The target is a type II toxin-antitoxin system RelE/ParE family toxin from Verrucomicrobiota.

Its sequence: MIRVLLSERIKKTAGKLPPDVREKASQAIADVGPAFGDPHQHRGLGLRKLARRSYEVRVHLQWRVVFIYDGKTLIAYDVMNHDEVLLWLRGQRK

Our starting minibinder: QKIPVEEMSDEEIEKISFEDFKAALKDPKGKKKLKKFLKKNGGILVRSGEFSVRIRPVNDKGDQEIVFAKNGDSNALAEFIKPFFSSQ

Every structure and shift in binding here is computed, not measured, and reflects how a prediction model judges each variant's interface.

## Candidate 1

We begin by changing the binder's alanine 78 to leucine, which is predicted to weaken binding. On helix 3, alanine rests against target Gln27. Leucine also reaches target Ser26, but binder Lys82 loses target Glu23, and binder Phe85 loses target Ala25. Perhaps the bulk nudges the helix away. The starting design remains the incumbent.

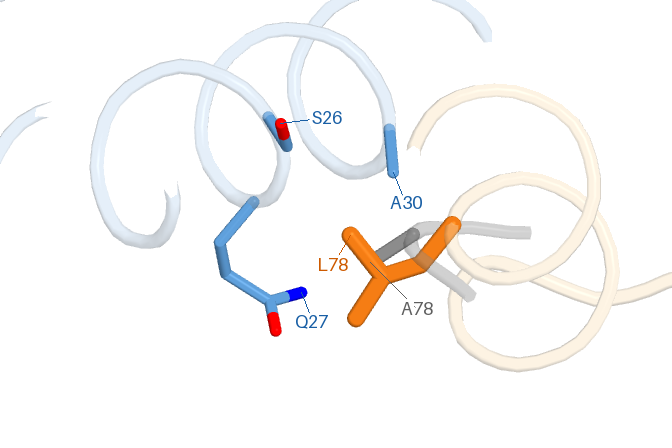
Alanine 78 (gray) to leucine (orange), with target Ser26, Gln27 and Ala30 in blue. Throughout, dashed lines are the polar contacts of just the one model drawn; the text goes by what most predictions agree on, which may be fewer bonds.

## Candidate 2

Next come glutamate 6 to tryptophan and serine 87 to asparagine. Predicted binding weakens, so neither stays. The binder's loop residue Glu6 gives up a salt bridge to target Arg3, while position 87 only grazes the target either way. The missing charge pair may matter, but neither change is tested alone.

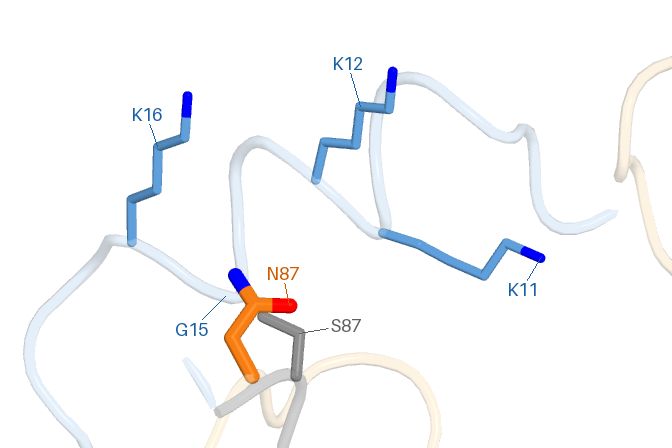
Serine 87 to asparagine, with target Lys11, Lys12, Gly15 and Lys16.

## Candidate 3

Changing glutamine 64 to leucine and serine 74 to leucine is predicted to strengthen binding. On binder strand 4, position 64 keeps its backbone hydrogen bond to target Leu6. On helix 3, position 74 trades contact with target Ala30 and a hydrogen bond to Asp31 for packing against Pro34. That nonpolar ring plausibly suits leucine, though we cannot divide the credit. Both changes enter the incumbent, despite losing the salt bridge from binder Glu6.

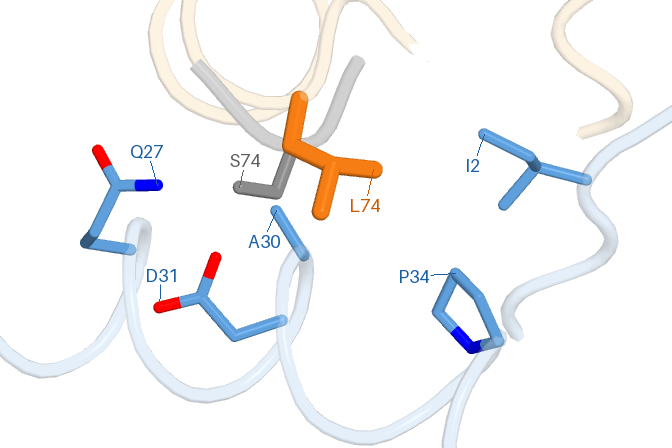
Serine 74 to leucine, with target Ala30, Asp31 and Pro34.

## Candidate 4

Now take leucine 74 to phenylalanine with leucine 77 to tyrosine. The pair is expected to weaken binding, and we drop it. These helix residues still touch target Pro34 and Ala30, respectively, so the contacts leave the decline unexplained.

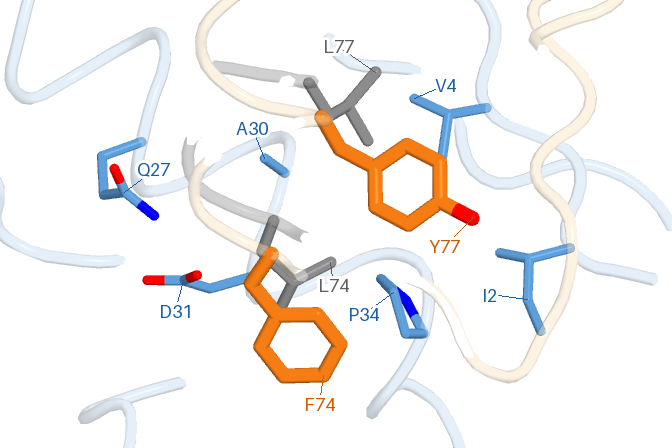
Leucine 74 to phenylalanine and leucine 77 to tyrosine, with target Ala30 and Pro34.

## Candidate 5

Leucine 74 to phenylalanine returns, alongside isoleucine 81 to threonine. Predicted binding weakens sharply, and the binder cannot be reliably placed. In the incumbent, which we keep, Ile81 lies against Ser26, Ile29 and Ala30 of a target helix. Smaller, polar threonine may cover that patch poorly, although the phenylalanine could contribute.

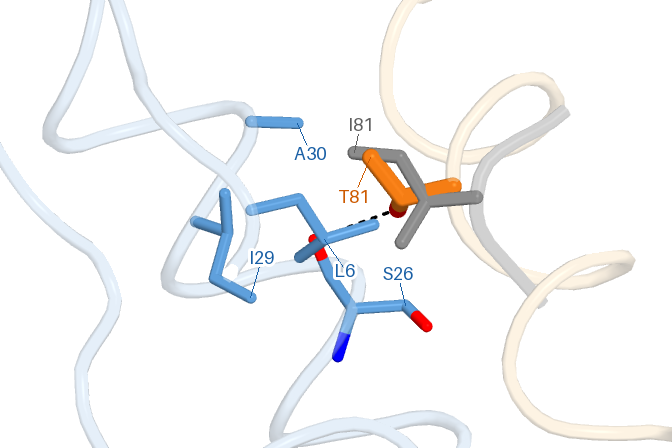
Isoleucine 81 to threonine, with target Leu6, Ser26, Ile29 and Ala30.

## Candidate 6

Together, alanine 76 to lysine and phenylalanine 80 to leucine are predicted to strengthen binding, and both carry forward. Neither helix position touches the target consistently, before or after. Elsewhere, binder Phe68 picks up target Pro34, binder Ala78 picks up target Ser26, and binder Phe84 loses target Lys11. The benefit may be indirect, through how the helix settles.

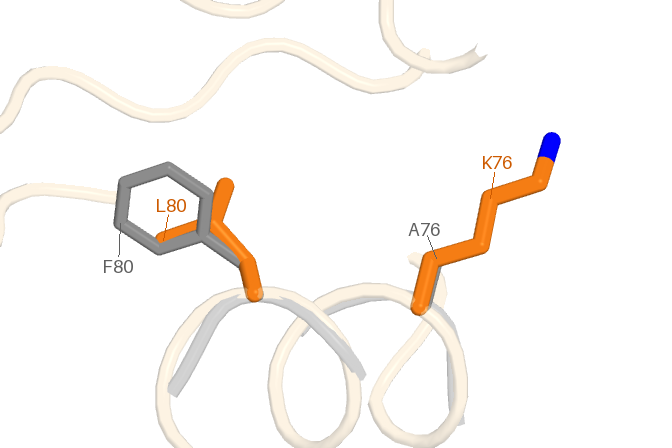
Alanine 76 to lysine and phenylalanine 80 to leucine, with no target residue near enough to draw.

## Candidate 7

What about glutamate 65 to aspartate? Predicted binding hardly moves, so the incumbent stands. This strand residue keeps its packing and salt bridge with target Arg3, suggesting that either length delivers the negative charge.

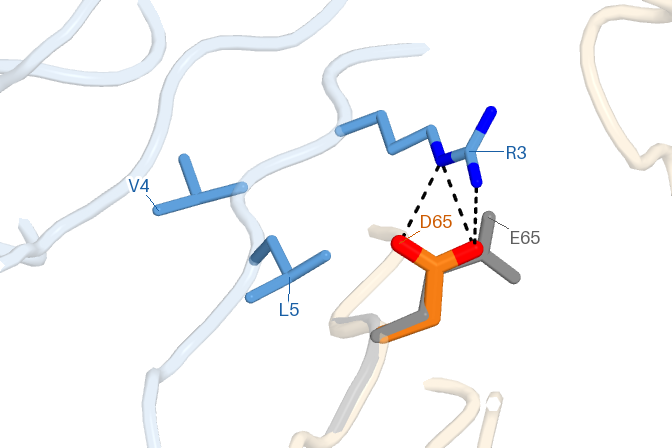
Glutamate 65 to aspartate, with target Arg3, Val4 and Leu5.

## Candidate 8

Leucine 64 to methionine with phenylalanine 85 to tyrosine leaves modelled binding about level, and neither is adopted. Methionine preserves the backbone bond to target Leu6. Tyrosine, on helix 3, hydrogen-bonds to target Ser26 but sheds phenylalanine's packing against Leu6, Ile10, Lys11 and Ala25. Polar gains may offset nonpolar losses.

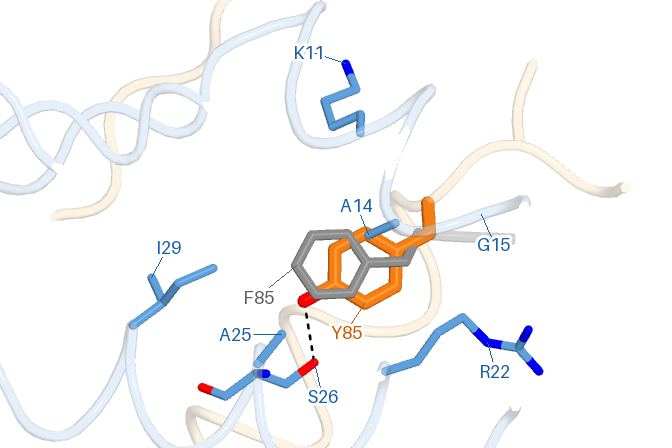
Phenylalanine 85 to tyrosine, with target Ala14, Arg22 and Ser26.

## Candidate 9

Here we have valine 67 to isoleucine and phenylalanine 84 to proline. They are predicted to weaken binding greatly, leaving no dependable model of the complex. The incumbent keeps Val67 against target Met1 and Arg3, and Phe84 against target Leu6. Proline lacks the backbone hydrogen a helix relies on, making it the likelier, though unproven, cause.

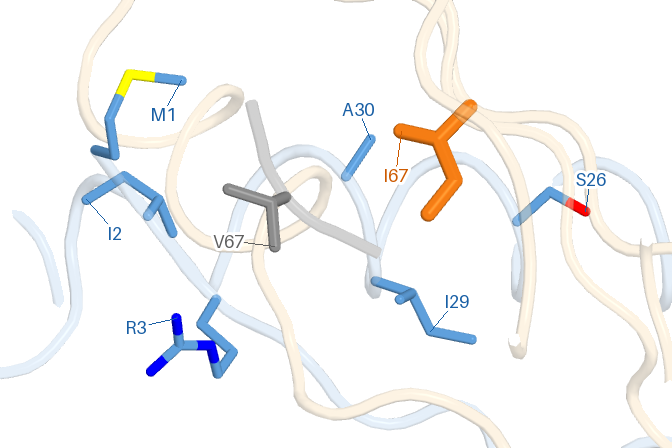
Valine 67 to isoleucine, laid onto the incumbent's pose, with target Met1, Ile2 and Arg3.

## Candidate 10

Changing valine 58 to leucine makes little difference to predicted binding. Valine, in a binder loop, only brushes target Leu5, whereas leucine settles against it. Extra contact here apparently adds little, and valine stays.

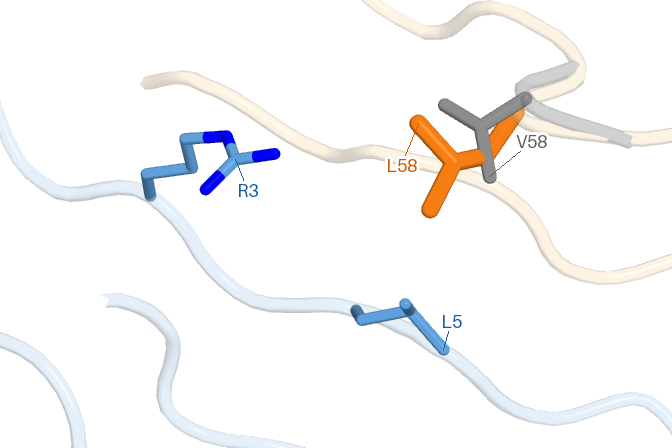
Valine 58 to leucine, with target Arg3 and Leu5.

## Candidate 11

With phenylalanine 85 to leucine, computed binding holds steady. Leucine loses target Arg22 but retains Leu6, Ile10, Lys11, Ala14, Ala25 and Ser26. This pocket between the target's helices seems to accept hydrophobic bulk without requiring a ring. The incumbent keeps phenylalanine.

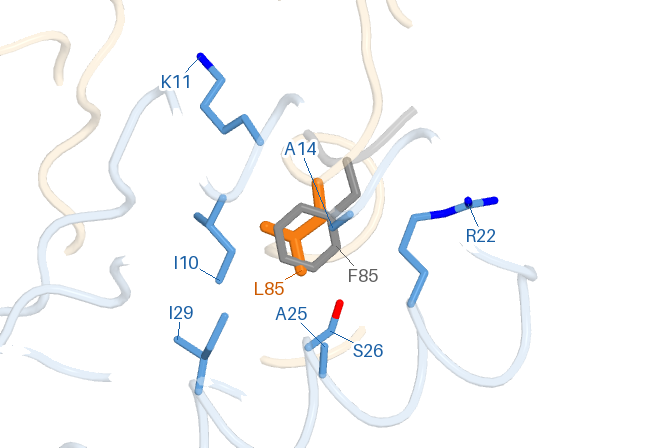
Phenylalanine 85 to leucine, with target Ile10, Ala14, Ala25 and Ser26.

## Candidate 12

Now consider lysine 70 to tyrosine and phenylalanine 84 to tyrosine. Binding is predicted to weaken severely, and both are discarded. The incumbent's loop residue Lys70 touches target Ile2, and its Phe84 touches target Leu6. A hydroxyl beside either nonpolar residue could be costly, but without a trustworthy structure we cannot tell.

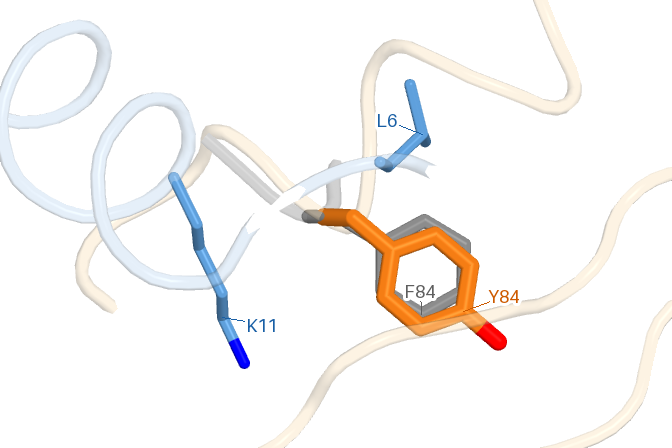
Phenylalanine 84 to tyrosine, with target Leu6 and Lys11.

## Candidate 13

Aspartate 63 to serine plus valine 67 to asparagine greatly weakens predicted binding and leaves the binder's placement uncertain. We keep the incumbent, whose loop residue Asp63 touches target Leu5 and hydrogen-bonds to the backbone of target Glu8. Serine may miss that bond, and asparagine generally suits a strand less well than valine.

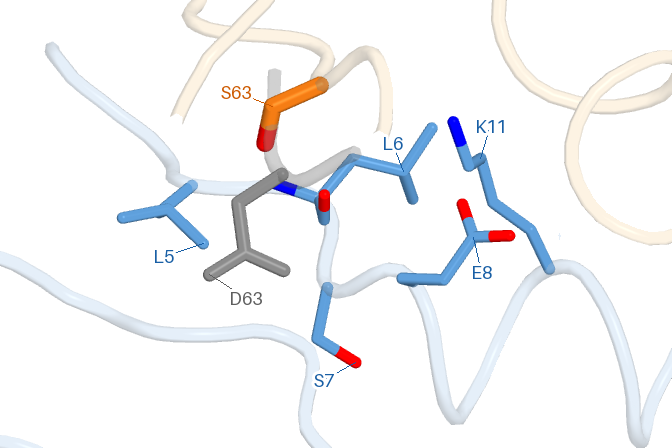
Aspartate 63 to serine, overlaid on the incumbent's pose, with target Leu5, Ser7 and Glu8.

## Candidate 14

When we change glycine 62 to asparagine, expected binding is essentially unchanged. This loop position hydrogen-bonds to target Lys11 through its own backbone, which either residue can supply. Glycine remains.

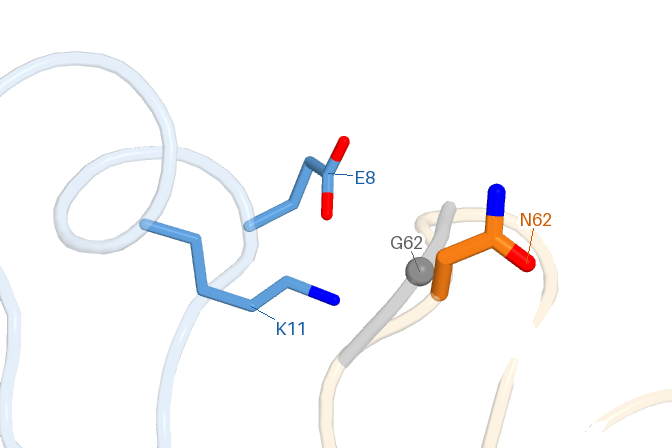
Glycine 62 to asparagine, with target Glu8 and Lys11.

## Candidate 15

Leucine 64 to isoleucine and phenylalanine 68 to isoleucine are together predicted to weaken binding, so we set them aside. Their backbone bonds to target Leu6 and Ile2 survive, but position 68 stops packing against target Ile2 and Pro34. Isoleucine may lack the ring's reach, though its effect is not isolated.

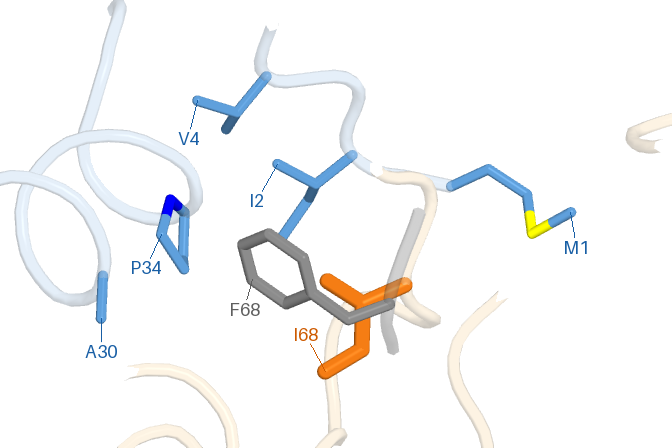
Phenylalanine 68 to isoleucine, with target Ile2, Val4 and Pro34.

## Candidate 16

Take isoleucine 66 to lysine with phenylalanine 68 to tryptophan. Modelled binding weakens drastically, no convincing arrangement emerges, and the incumbent holds. Its Ile66 faces target Leu6, so lysine would probably put a charge in nonpolar surroundings. Tryptophan might also crowd target Ile2 and Pro34.

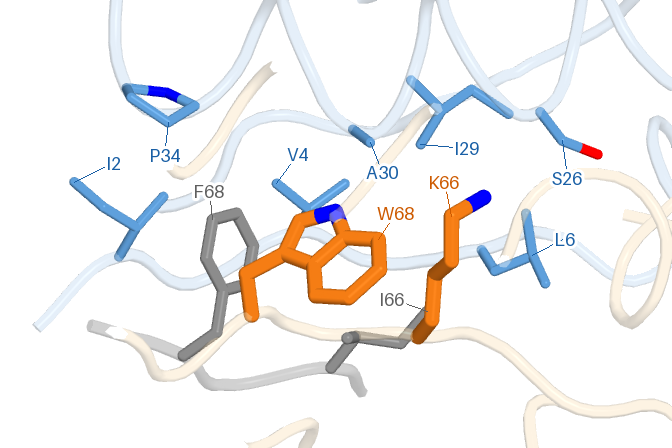
Isoleucine 66 to lysine and phenylalanine 68 to tryptophan, laid onto the incumbent's pose, with target Ile2, Val4, Leu6 and Pro34.

## Candidate 17

On its own, isoleucine 66 to leucine is predicted to strengthen binding, and we keep it. The backbone bond to target Val4 persists, while packing against target Leu6 disappears. Meanwhile, binder Lys70 gains target Pro34 and binder Phe84 regains target Lys11. Moving the side chain's branch point may let the surrounding interface fit better.

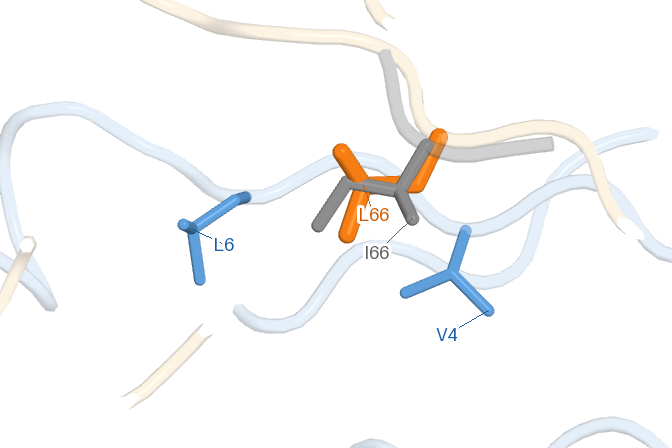
Isoleucine 66 to leucine, with target Val4 and Leu6.

## What this target wants

Candidate 17 is the best overall, predicted to bind far more strongly than the start. It carries new leucines at 64, 66, 74 and 80, plus lysine at 76.

Its sequence: QKIPVEEMSDEEIEKISFEDFKAALKDPKGKKKLKKFLKKNGGILVRSGEFSVRIRPVNDKGDLELVFAKNGDLNKLAELIKPFFSSQ

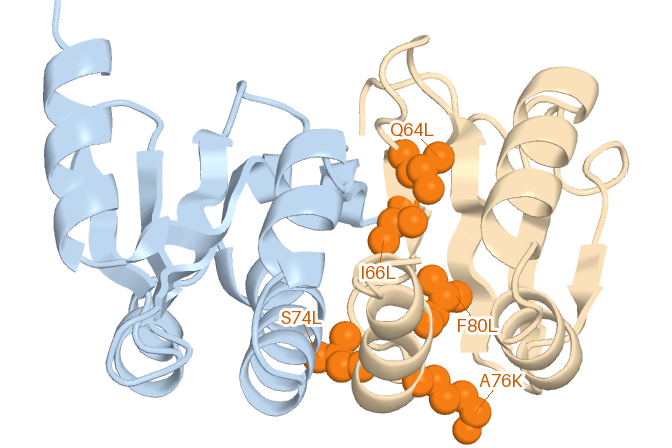
The final complex, with the target pale blue, the binder pale orange and side chains that differ from the start as orange spheres.

The predictions favor a binder strand whose positions 64, 66 and 68 pair, backbone to backbone, with target Leu6, Val4 and Ile2. The best version has leucine at 64 and 66, with phenylalanine at 68 reaching target Pro34. Either acidic residue serves at 65, opposite target Arg3.

Alongside it, they favor a largely nonpolar helix face: leucine at 74 and 77 against target Pro34 and Ala30, small alanine at 78, and isoleucine at 81 and phenylalanine at 84 by target Leu6. Binder position 85 accepts several large side chains, and even positions 76 and 80, off the interface, deserve attention as a pair.

They disfavor extra bulk at binder position 78. Less certainly, because these changes came in pairs, they discourage aromatics at 70, 74 and 77, charge at 66, polar residues at 67 and 81, and replacing the binder's Asp63, Phe68 or Phe84.